# Substitutions in a minibinder against a bacterial heme iron utilization protein

A tyrosine, carried on a helix of the target, marked one side of the site studied here on a bacterial heme iron utilization protein. Methionines, histidines and small aliphatic residues lay nearby, bordered by charged side chains. The binder was a helical design of 91 residues.

Target sequence: MSQLSDFTIEEKTRMIEHMNDDHSDACLLYVQHYGEHIDAVNAKMINITRVQMDIEAVRSDGDVFNYTYEFEAPLKSVEHAAKHLAEMVYSVTDNKQL

Starting binder sequence: MSKEEFEELIKMIERFQSAIFEYLFGGGDEENEEDRERFLAFVDDALKELRRLRKEADELDLDEDQREYLNSMLDRLEYMLYFMLGFLEKN

This is the structural model for those sequences.
């Protein structure tokens, strides 16, 4: 039995709103790169738990689908989530063709 | 000349990036839960250093490619810092 409960509703709301309001580009990047859905053109986070995040994405033809990214280890805190999700962006953009 | 100053600034930015990396991904705090105050203090201090480095870059007489290279490095770090900060309200 897990000793760590899921994020509170308030914590989830803040994380999801932050990602969707300011970092929808990162949501798209996760779907395109980690999910290998290079045809996705829009994305938004719809849920996050300690073990996964769920992202709703849209293809260029208008098709809507859900992508789930499973974390390799449970997120211990909101601060850990912030660091890990930032790491995921950095790992992709470190290749940099800007 | 400006080439030597450019290369020294790159080294300073790379050291700063390494410090951020060590904080984000380092093993030193893996077993301890990160507290909010320590996280926020780190991000605030990093943002101050970023502003200092940007000022130094602005003061150099750089060509277009050099300026774009330095700004790209700094912009990426700034993005990461604000990305993380937004998970926690600053109010």
């Amino acid at each position: 039995m897990s000793q760590l409960s899921d994020f509170t509703i308030e914590e989830k709301t803040r994380m999801i709103e932050h990602m969707n309001d300011d970092h929808s580009d990162a949501c798209l990047l996760y779907v395109q790169h980690y999910g290998e859905h290079i045809d996705a053109v829009n994305a938004k986070m719809i849920n996050i738990t300690r073990v996964q995040m769920d992202i709703e994405a849209v293809r260029s033809d208008g098709d809507v689908f859900n992508y789930t990214y499973e974390f390799e280890a449970p997120l211990k805190s909101v601060e850990h989530a912030a660091k890990h999700l930032a790491e995921m962006v950095y790992s992709v953009t470190d290749n940099k063709q800007l | 000349m400006s080439k030597e100053e450019f290369e020294e600034l790159i080294k300073m930015i790379e050291r700063f990036q390494s410090a951020i990396f060590e904080y984000l991904f380092g093993g030193g705090d893996e077993e301890n839960e990160e507290d909010r105050e320590r996280f926020l203090a780190f991000v605030d201090d990093a943002l101050k250093e970023l502003r200092r480095l940007r000022k130094e870059a602005d003061e150099l007489d750089l060509d277009e490619d050099q300026r774009e290279y330095l700004n790209s490095m700094l912009d990426r770090l700034e993005y990461m810092l604000y990305f993380m900060l937004g998970f926690l309200e600053k109010n």

All structures and outcomes were computed, and none was tested experimentally. Each variant was built on and compared with the template, the best design up to that point. Substitutions always refer to the binder.

## R36N and F87V

In our computational screen, R36N with F87V was predicted to weaken binding greatly, and no reliable complex emerged. Binder Arg36 had formed a salt bridge with target Glu79, while Phe87, on the third helix, had packed against target Met15, His18, Met19, Val78, Ala82 and Leu85. The shorter replacements probably reached neither site well.

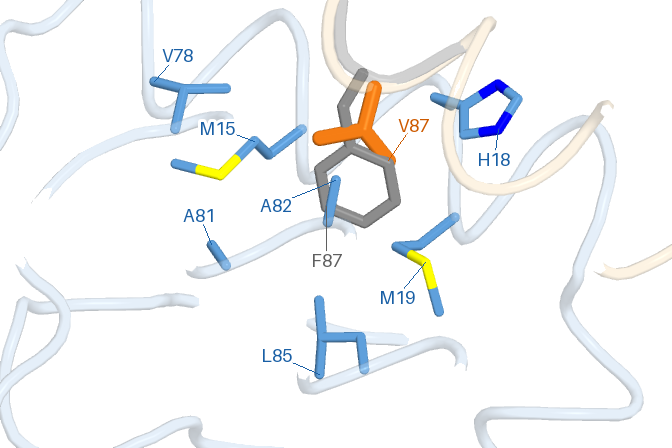
F87V near target Met15, His18, Met19 and Leu85, with the old side chain gray, the new one orange and target residues blue. In every panel, a dashed line is a polar contact in that particular model; only those that persist from model to model count as bonds in the text.

## F87I and E89I

The F87I/E89I variant performed worse than the template in the predictions. Binder Ile87 retained target Met15, His18 and Ala82 but lost Met19, Val78 and Leu85, suggesting that it underfilled this largely nonpolar pocket. Binder loop position 89 only grazed target Arg14 in either form.

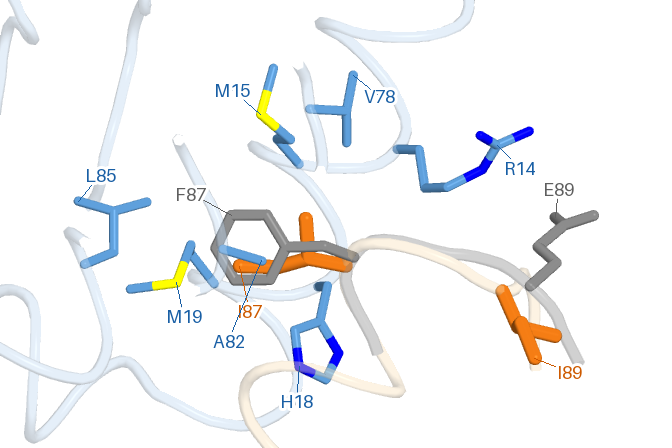
F87I and E89I with target Arg14, Met15, His18 and Met19.

## Y79S and F83T

Y79S with F83T probably cost much affinity, as modelling found no credible pose. Binder Tyr79 had hydrogen-bonded to target His23 and Asp25, and Phe83 had contacted target Met19, His23, Leu85, Ala86 and Val89. Two small polar residues presumably left this surface uncovered.

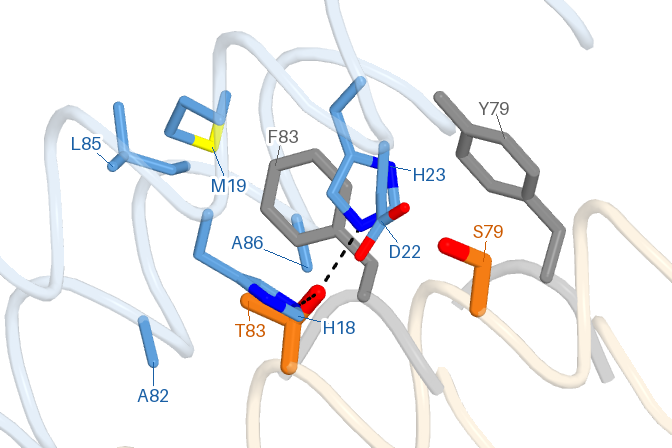
F83T and Y79S with target His18, Met19, His23 and Leu85.

## F39W and Y79W

For F39W with Y79W, predicted binding fell sharply. Binder Trp39, on the second helix, kept the packing against target Glu79 and Lys83. Trp79 still hydrogen-bonded to target His23 but no longer to Asp25, plausibly for want of the tyrosine hydroxyl. It also took over target Val89 from binder Phe83.

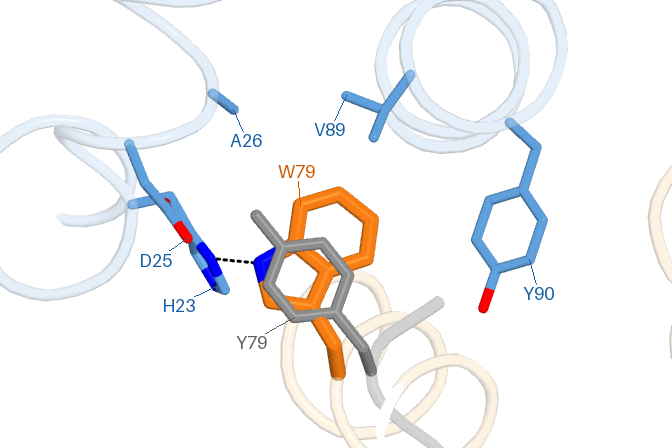
Y79W with target His23, Asp25 and Val89.

## D35E and F83M

D35E with F83M was predicted to strengthen binding, and this variant became the template. Binder Met83 preserved the backbone hydrogen bond to target His18 and the packing, except against Val89; its flexible chain may have fitted more easily than a ring. Position 35 remained marginal to target Glu79. Elsewhere, binder Phe6 gained target Leu98 and Asp29 formed a backbone hydrogen bond with target Ser77, although the Arg36 salt bridge disappeared.

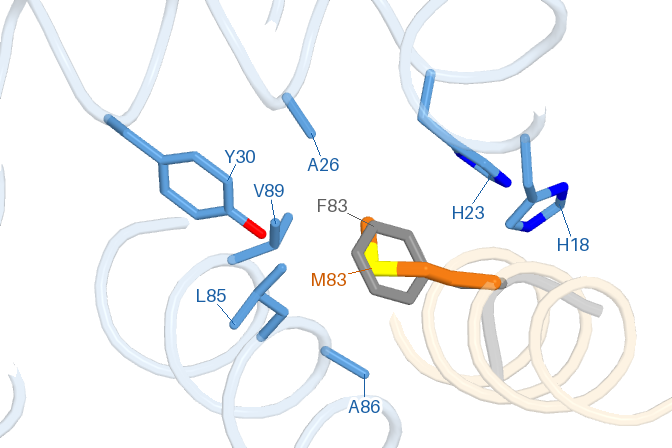
F83M with target His18, His23, Leu85 and Ala86.

## E31D and M84F

The E31D/M84F variant was modelled to perform far worse than the template. Binder Phe84 touched the same target residues as methionine (Ala82, Lys83 and Ala86), but binder Leu24, Asp29 and Phe39 lost contacts, as though the ring had displaced its neighbours. In the binder loop, Asp31 left target Ser77 and approached the like-charged Glu79.

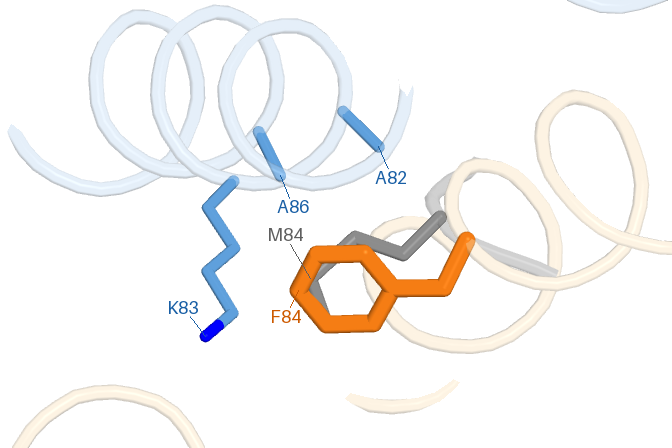
M84F with target Ala82, Lys83 and Ala86.

## F25L and L77E

F25L with L77E made no real difference to expected affinity. Binder Leu25, on the first helix, kept target Glu87 but lost Lys83. Binder Glu77 largely withdrew from target Tyr90, and Gln17 lost its hold there too. New contacts from binder Tyr23 and Leu24 may have compensated. The template was retained.

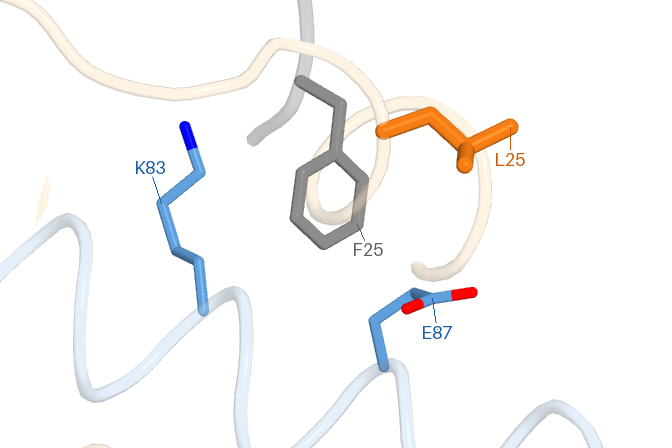
F25L with target Lys83 and Glu87.

## L24A and E31D

With L24A and E31D, computed binding stayed about level and the template was kept. Binder Ala24 still packed against target Lys83, without the backbone hydrogen bond. Asp31, like glutamate, lay against target Ser77 and near Glu11. Its tolerance here suggested that M84F had been the more damaging partner earlier.

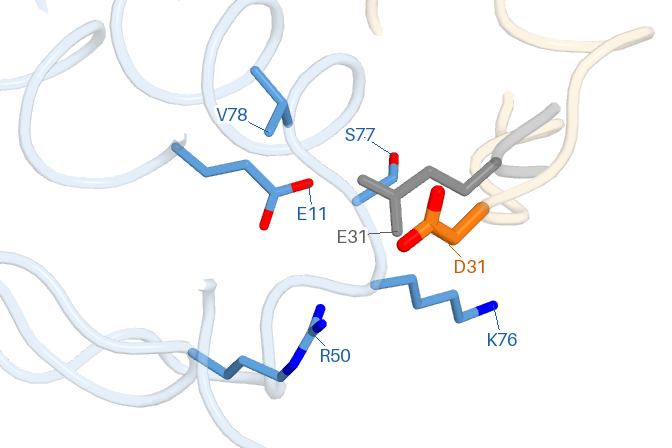
E31D with target Glu11, Arg50 and Ser77.

## R36Q and L88M

The screen predicted essentially unchanged binding for R36Q with L88M, and neither was adopted. Binder Arg36 had by now been only marginally in contact with target Glu79, so glutamine had little to lose. Met88 reproduced the packing of leucine against target Val78 and Glu79, consistent with their similar size and hydrophobicity.

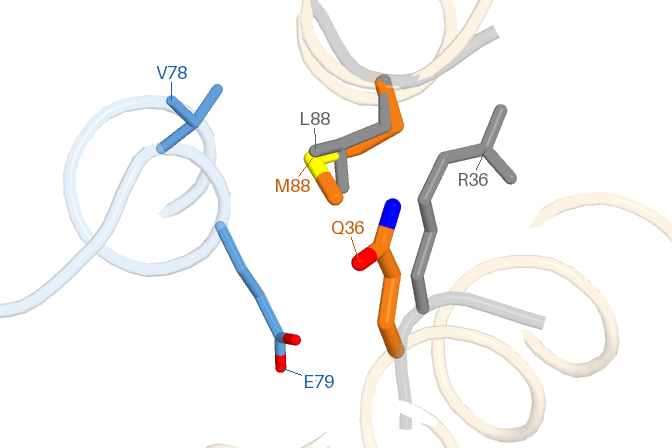
L88M and R36Q with target Val78 and Glu79.

## F39M and R76A

The F39M/R76A variant fared far worse than the template in modelling, yielding no dependable pose. Binder Arg76 had hydrogen-bonded to the backbone of target Tyr90 and to Thr93 and Asn95, a network that a methyl group could not supply. Removing the binder's Phe39 ring from target Glu79 and Lys83 may also have contributed.

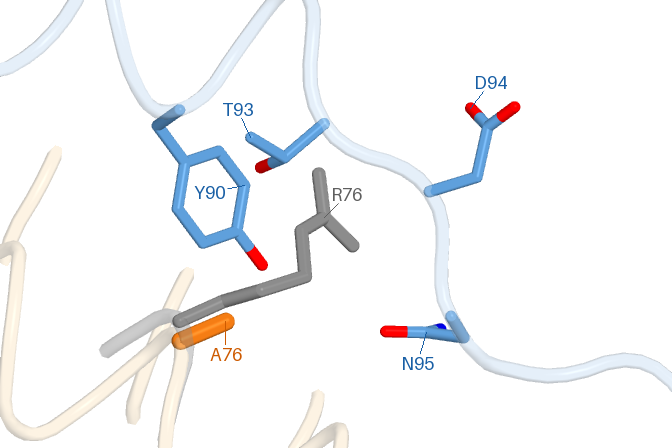
R76A, laid onto the earlier design's pose, with target Tyr90, Thr93, Asp94 and Asn95.

## F6Y and R36Y

F6Y with R36Y brought a predicted loss in affinity. Binder Phe6 had packed against target Leu98, whereas the more polar Tyr6 made no stable contact. Tyr36 merely brushed target Glu79, like its predecessor. Binder Asp29 also lost interactions with target Ser77, His80 and Lys83, for no evident reason.

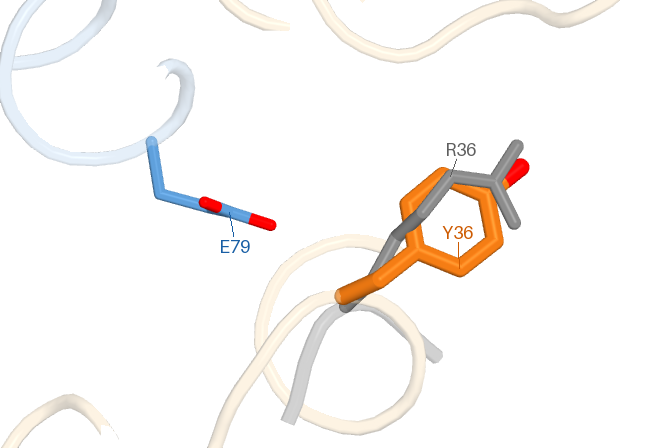
R36Y with target Glu79.

## L24I and K90P

For L24I with K90P, predicted binding rose, and both were carried into the template. Binder Lys90 had lacked a steady partner, whereas Pro90 packed against target Arg14, perhaps also stiffening its loop and removing a like charge. Ile24 stayed against target Lys83 but lost the backbone hydrogen bond. Binder Tyr23 joined it there, and Glu30 formed a salt bridge with target Lys76.

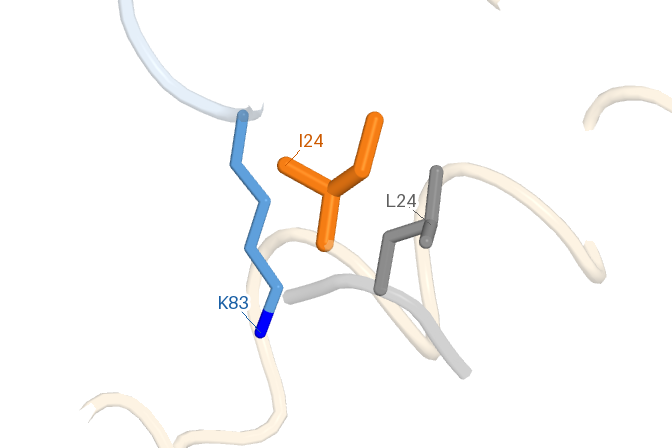
L24I with target Lys83.

## Q17F and E31L

Q17F with E31L was predicted to weaken binding substantially. Binder Gln17 had hydrogen-bonded to and packed against target Tyr90, but Phe17 made no lasting contact. Leu31 gave up a salt bridge with target Arg50 and settled against Glu79. Both positions thus lost polar interactions that hydrocarbon side chains could not replace.

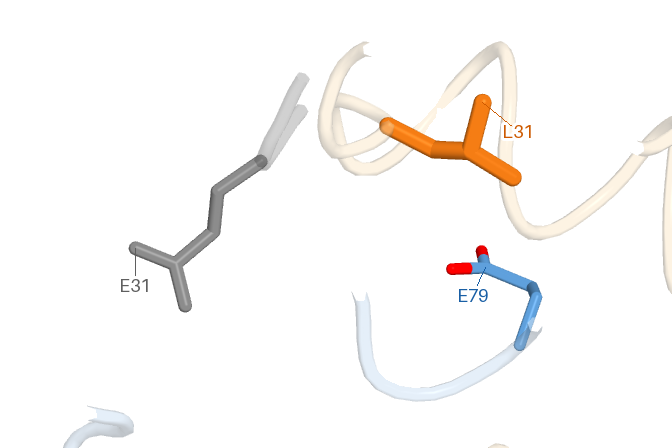
E31L with target Glu79, the old binder laid onto the new pose.

## L77M and M84W

Against the target, the L77M/M84W variant was computed to perform far worse than the template. Binder Trp84 kept target Ala82 and Lys83 but lost Ala86, while Met77 and Gln17 both left target Tyr90. As with phenylalanine, a bulky ring at position 84 appeared to shift the surrounding interface.

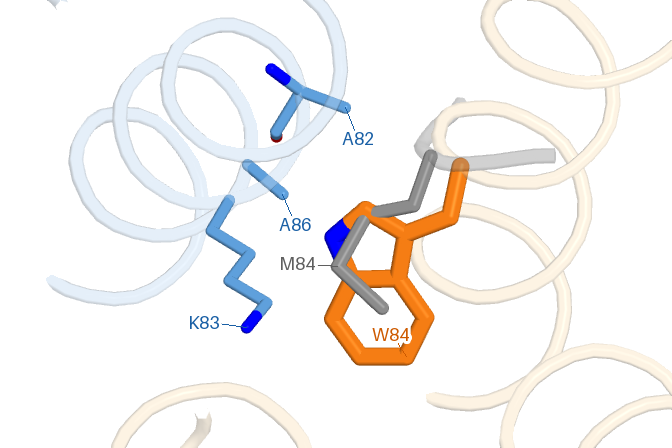
M84W with target Ala82, Lys83 and Ala86.

## F21Q and F87Y

F21Q with F87Y gave a large drop in expected affinity. Binder Phe21 had packed against target Glu87 and Tyr90, which glutamine scarcely reached. Binder Tyr87 kept all the phenylalanine's contacts, although burying a hydroxyl in a largely nonpolar pocket may have carried a cost.

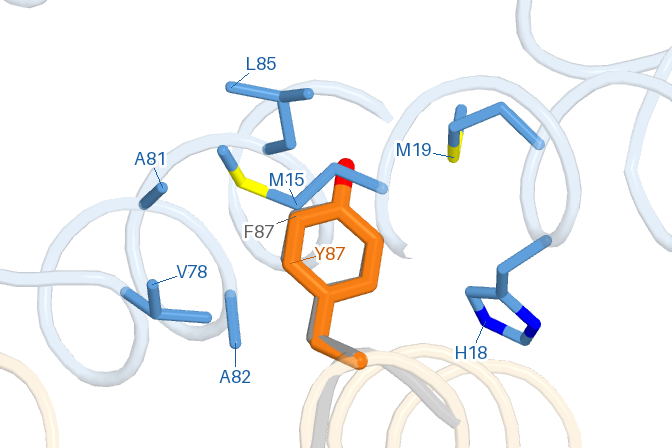
F87Y with target Met15, His18, Met19 and Leu85.

## M84D and P90D

With M84D and P90D, predicted binding fell steeply and no pose could be trusted. Binder Asp84 would have placed a charge where methionine had covered target Ala82 and Ala86, probably an unfavorable burial. The packing of binder Pro90 against target Arg14 was removed as well.

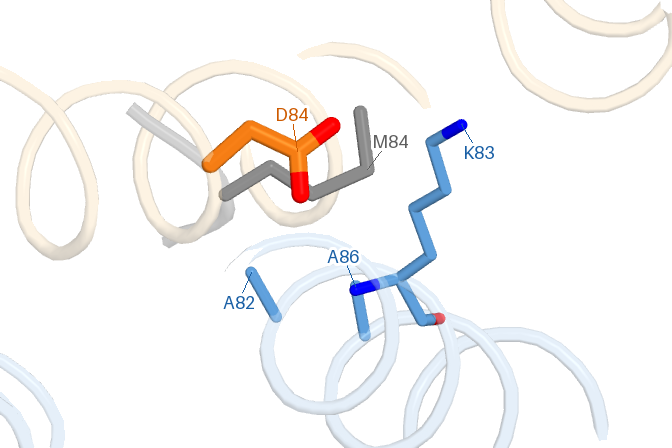
M84D with target Ala82, Lys83 and Ala86.

## I24V and E30K

In the screen, I24V with E30K was predicted to weaken binding markedly. Binder Val24 kept target Lys83 and regained the backbone hydrogen bond, although Tyr23 and Gly27 lost their contacts there. Binder Lys30 forfeited the salt bridge with target Lys76, making the charge reversal the likelier cause.

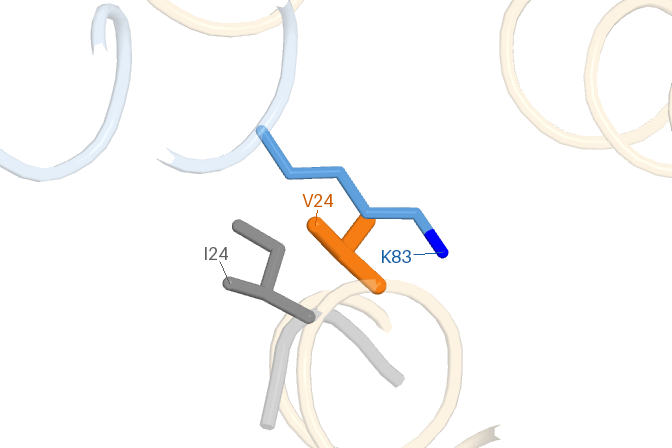
I24V with target Lys83.

## F39Y and G86D

The F39Y/G86D variant performed far worse than the template computationally, with no convincing complex. Binder Phe39 had packed against target Glu79, Ala82 and Lys83, and Gly86 had lain just within reach of target Arg14 and His18. Either the added hydroxyl or the new carboxylate may have been hard to accommodate.

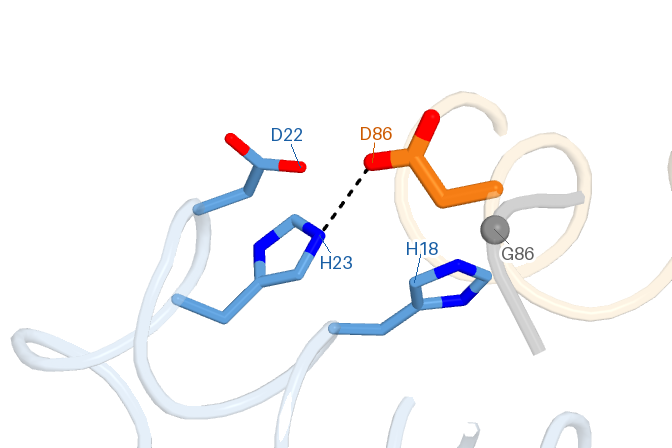
G86D with target His18, Asp22 and His23.

## Final design

The best design carried L24I, D35E, F83M and K90P. It was predicted to bind far better than the starting design, with a confidently modelled interface.

Final sequence: MSKEEFEELIKMIERFQSAIFEYIFGGGDEENEEERERFLAFVDDALKELRRLRKEADELDLDEDQREYLNSMLDRLEYMLYMMLGFLEPN

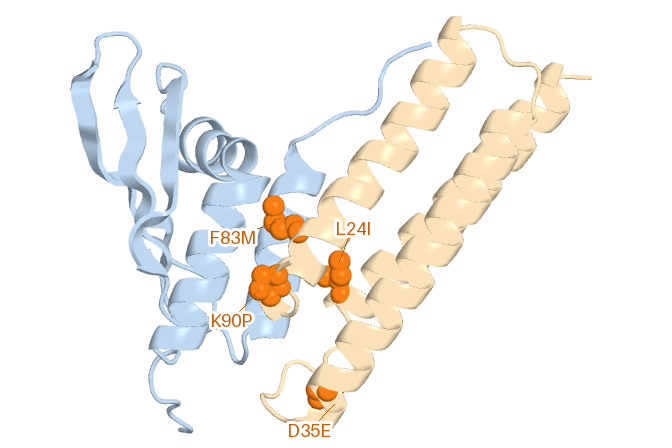
The final complex, with the target pale blue, the binder pale orange and side chains that differ from the start as orange spheres.

## What the predictions favored

Because substitutions came in pairs, preferences at single positions remained inferences. The predictions favored a nonpolar core on the binder's third helix: Phe87 in the pocket around target Met15, Met19 and Leu85, Met83 beside it, and a slender Met84 over target Ala82 and Ala86. Binder Phe21, Phe39 and Pro90 extended the packing.

Around that core, they favored matched polar groups: binder Tyr79 at target His23 and Asp25, Gln17 at target Tyr90, Arg76 along the target's Tyr90 to Asn95 stretch, and acidic loop residues 29 to 31 facing target Lys83, Lys76 and Arg50. Binder Leu25, Gln36 and Met88 appeared tolerated.

The changes to avoid, according to the predictions, were smaller or hydroxylated side chains at binder position 87, rings or charge at 84, a small polar residue at 83, replacement of Phe39, and removal of the polar groups at 17, 30, 31, 76 and 79.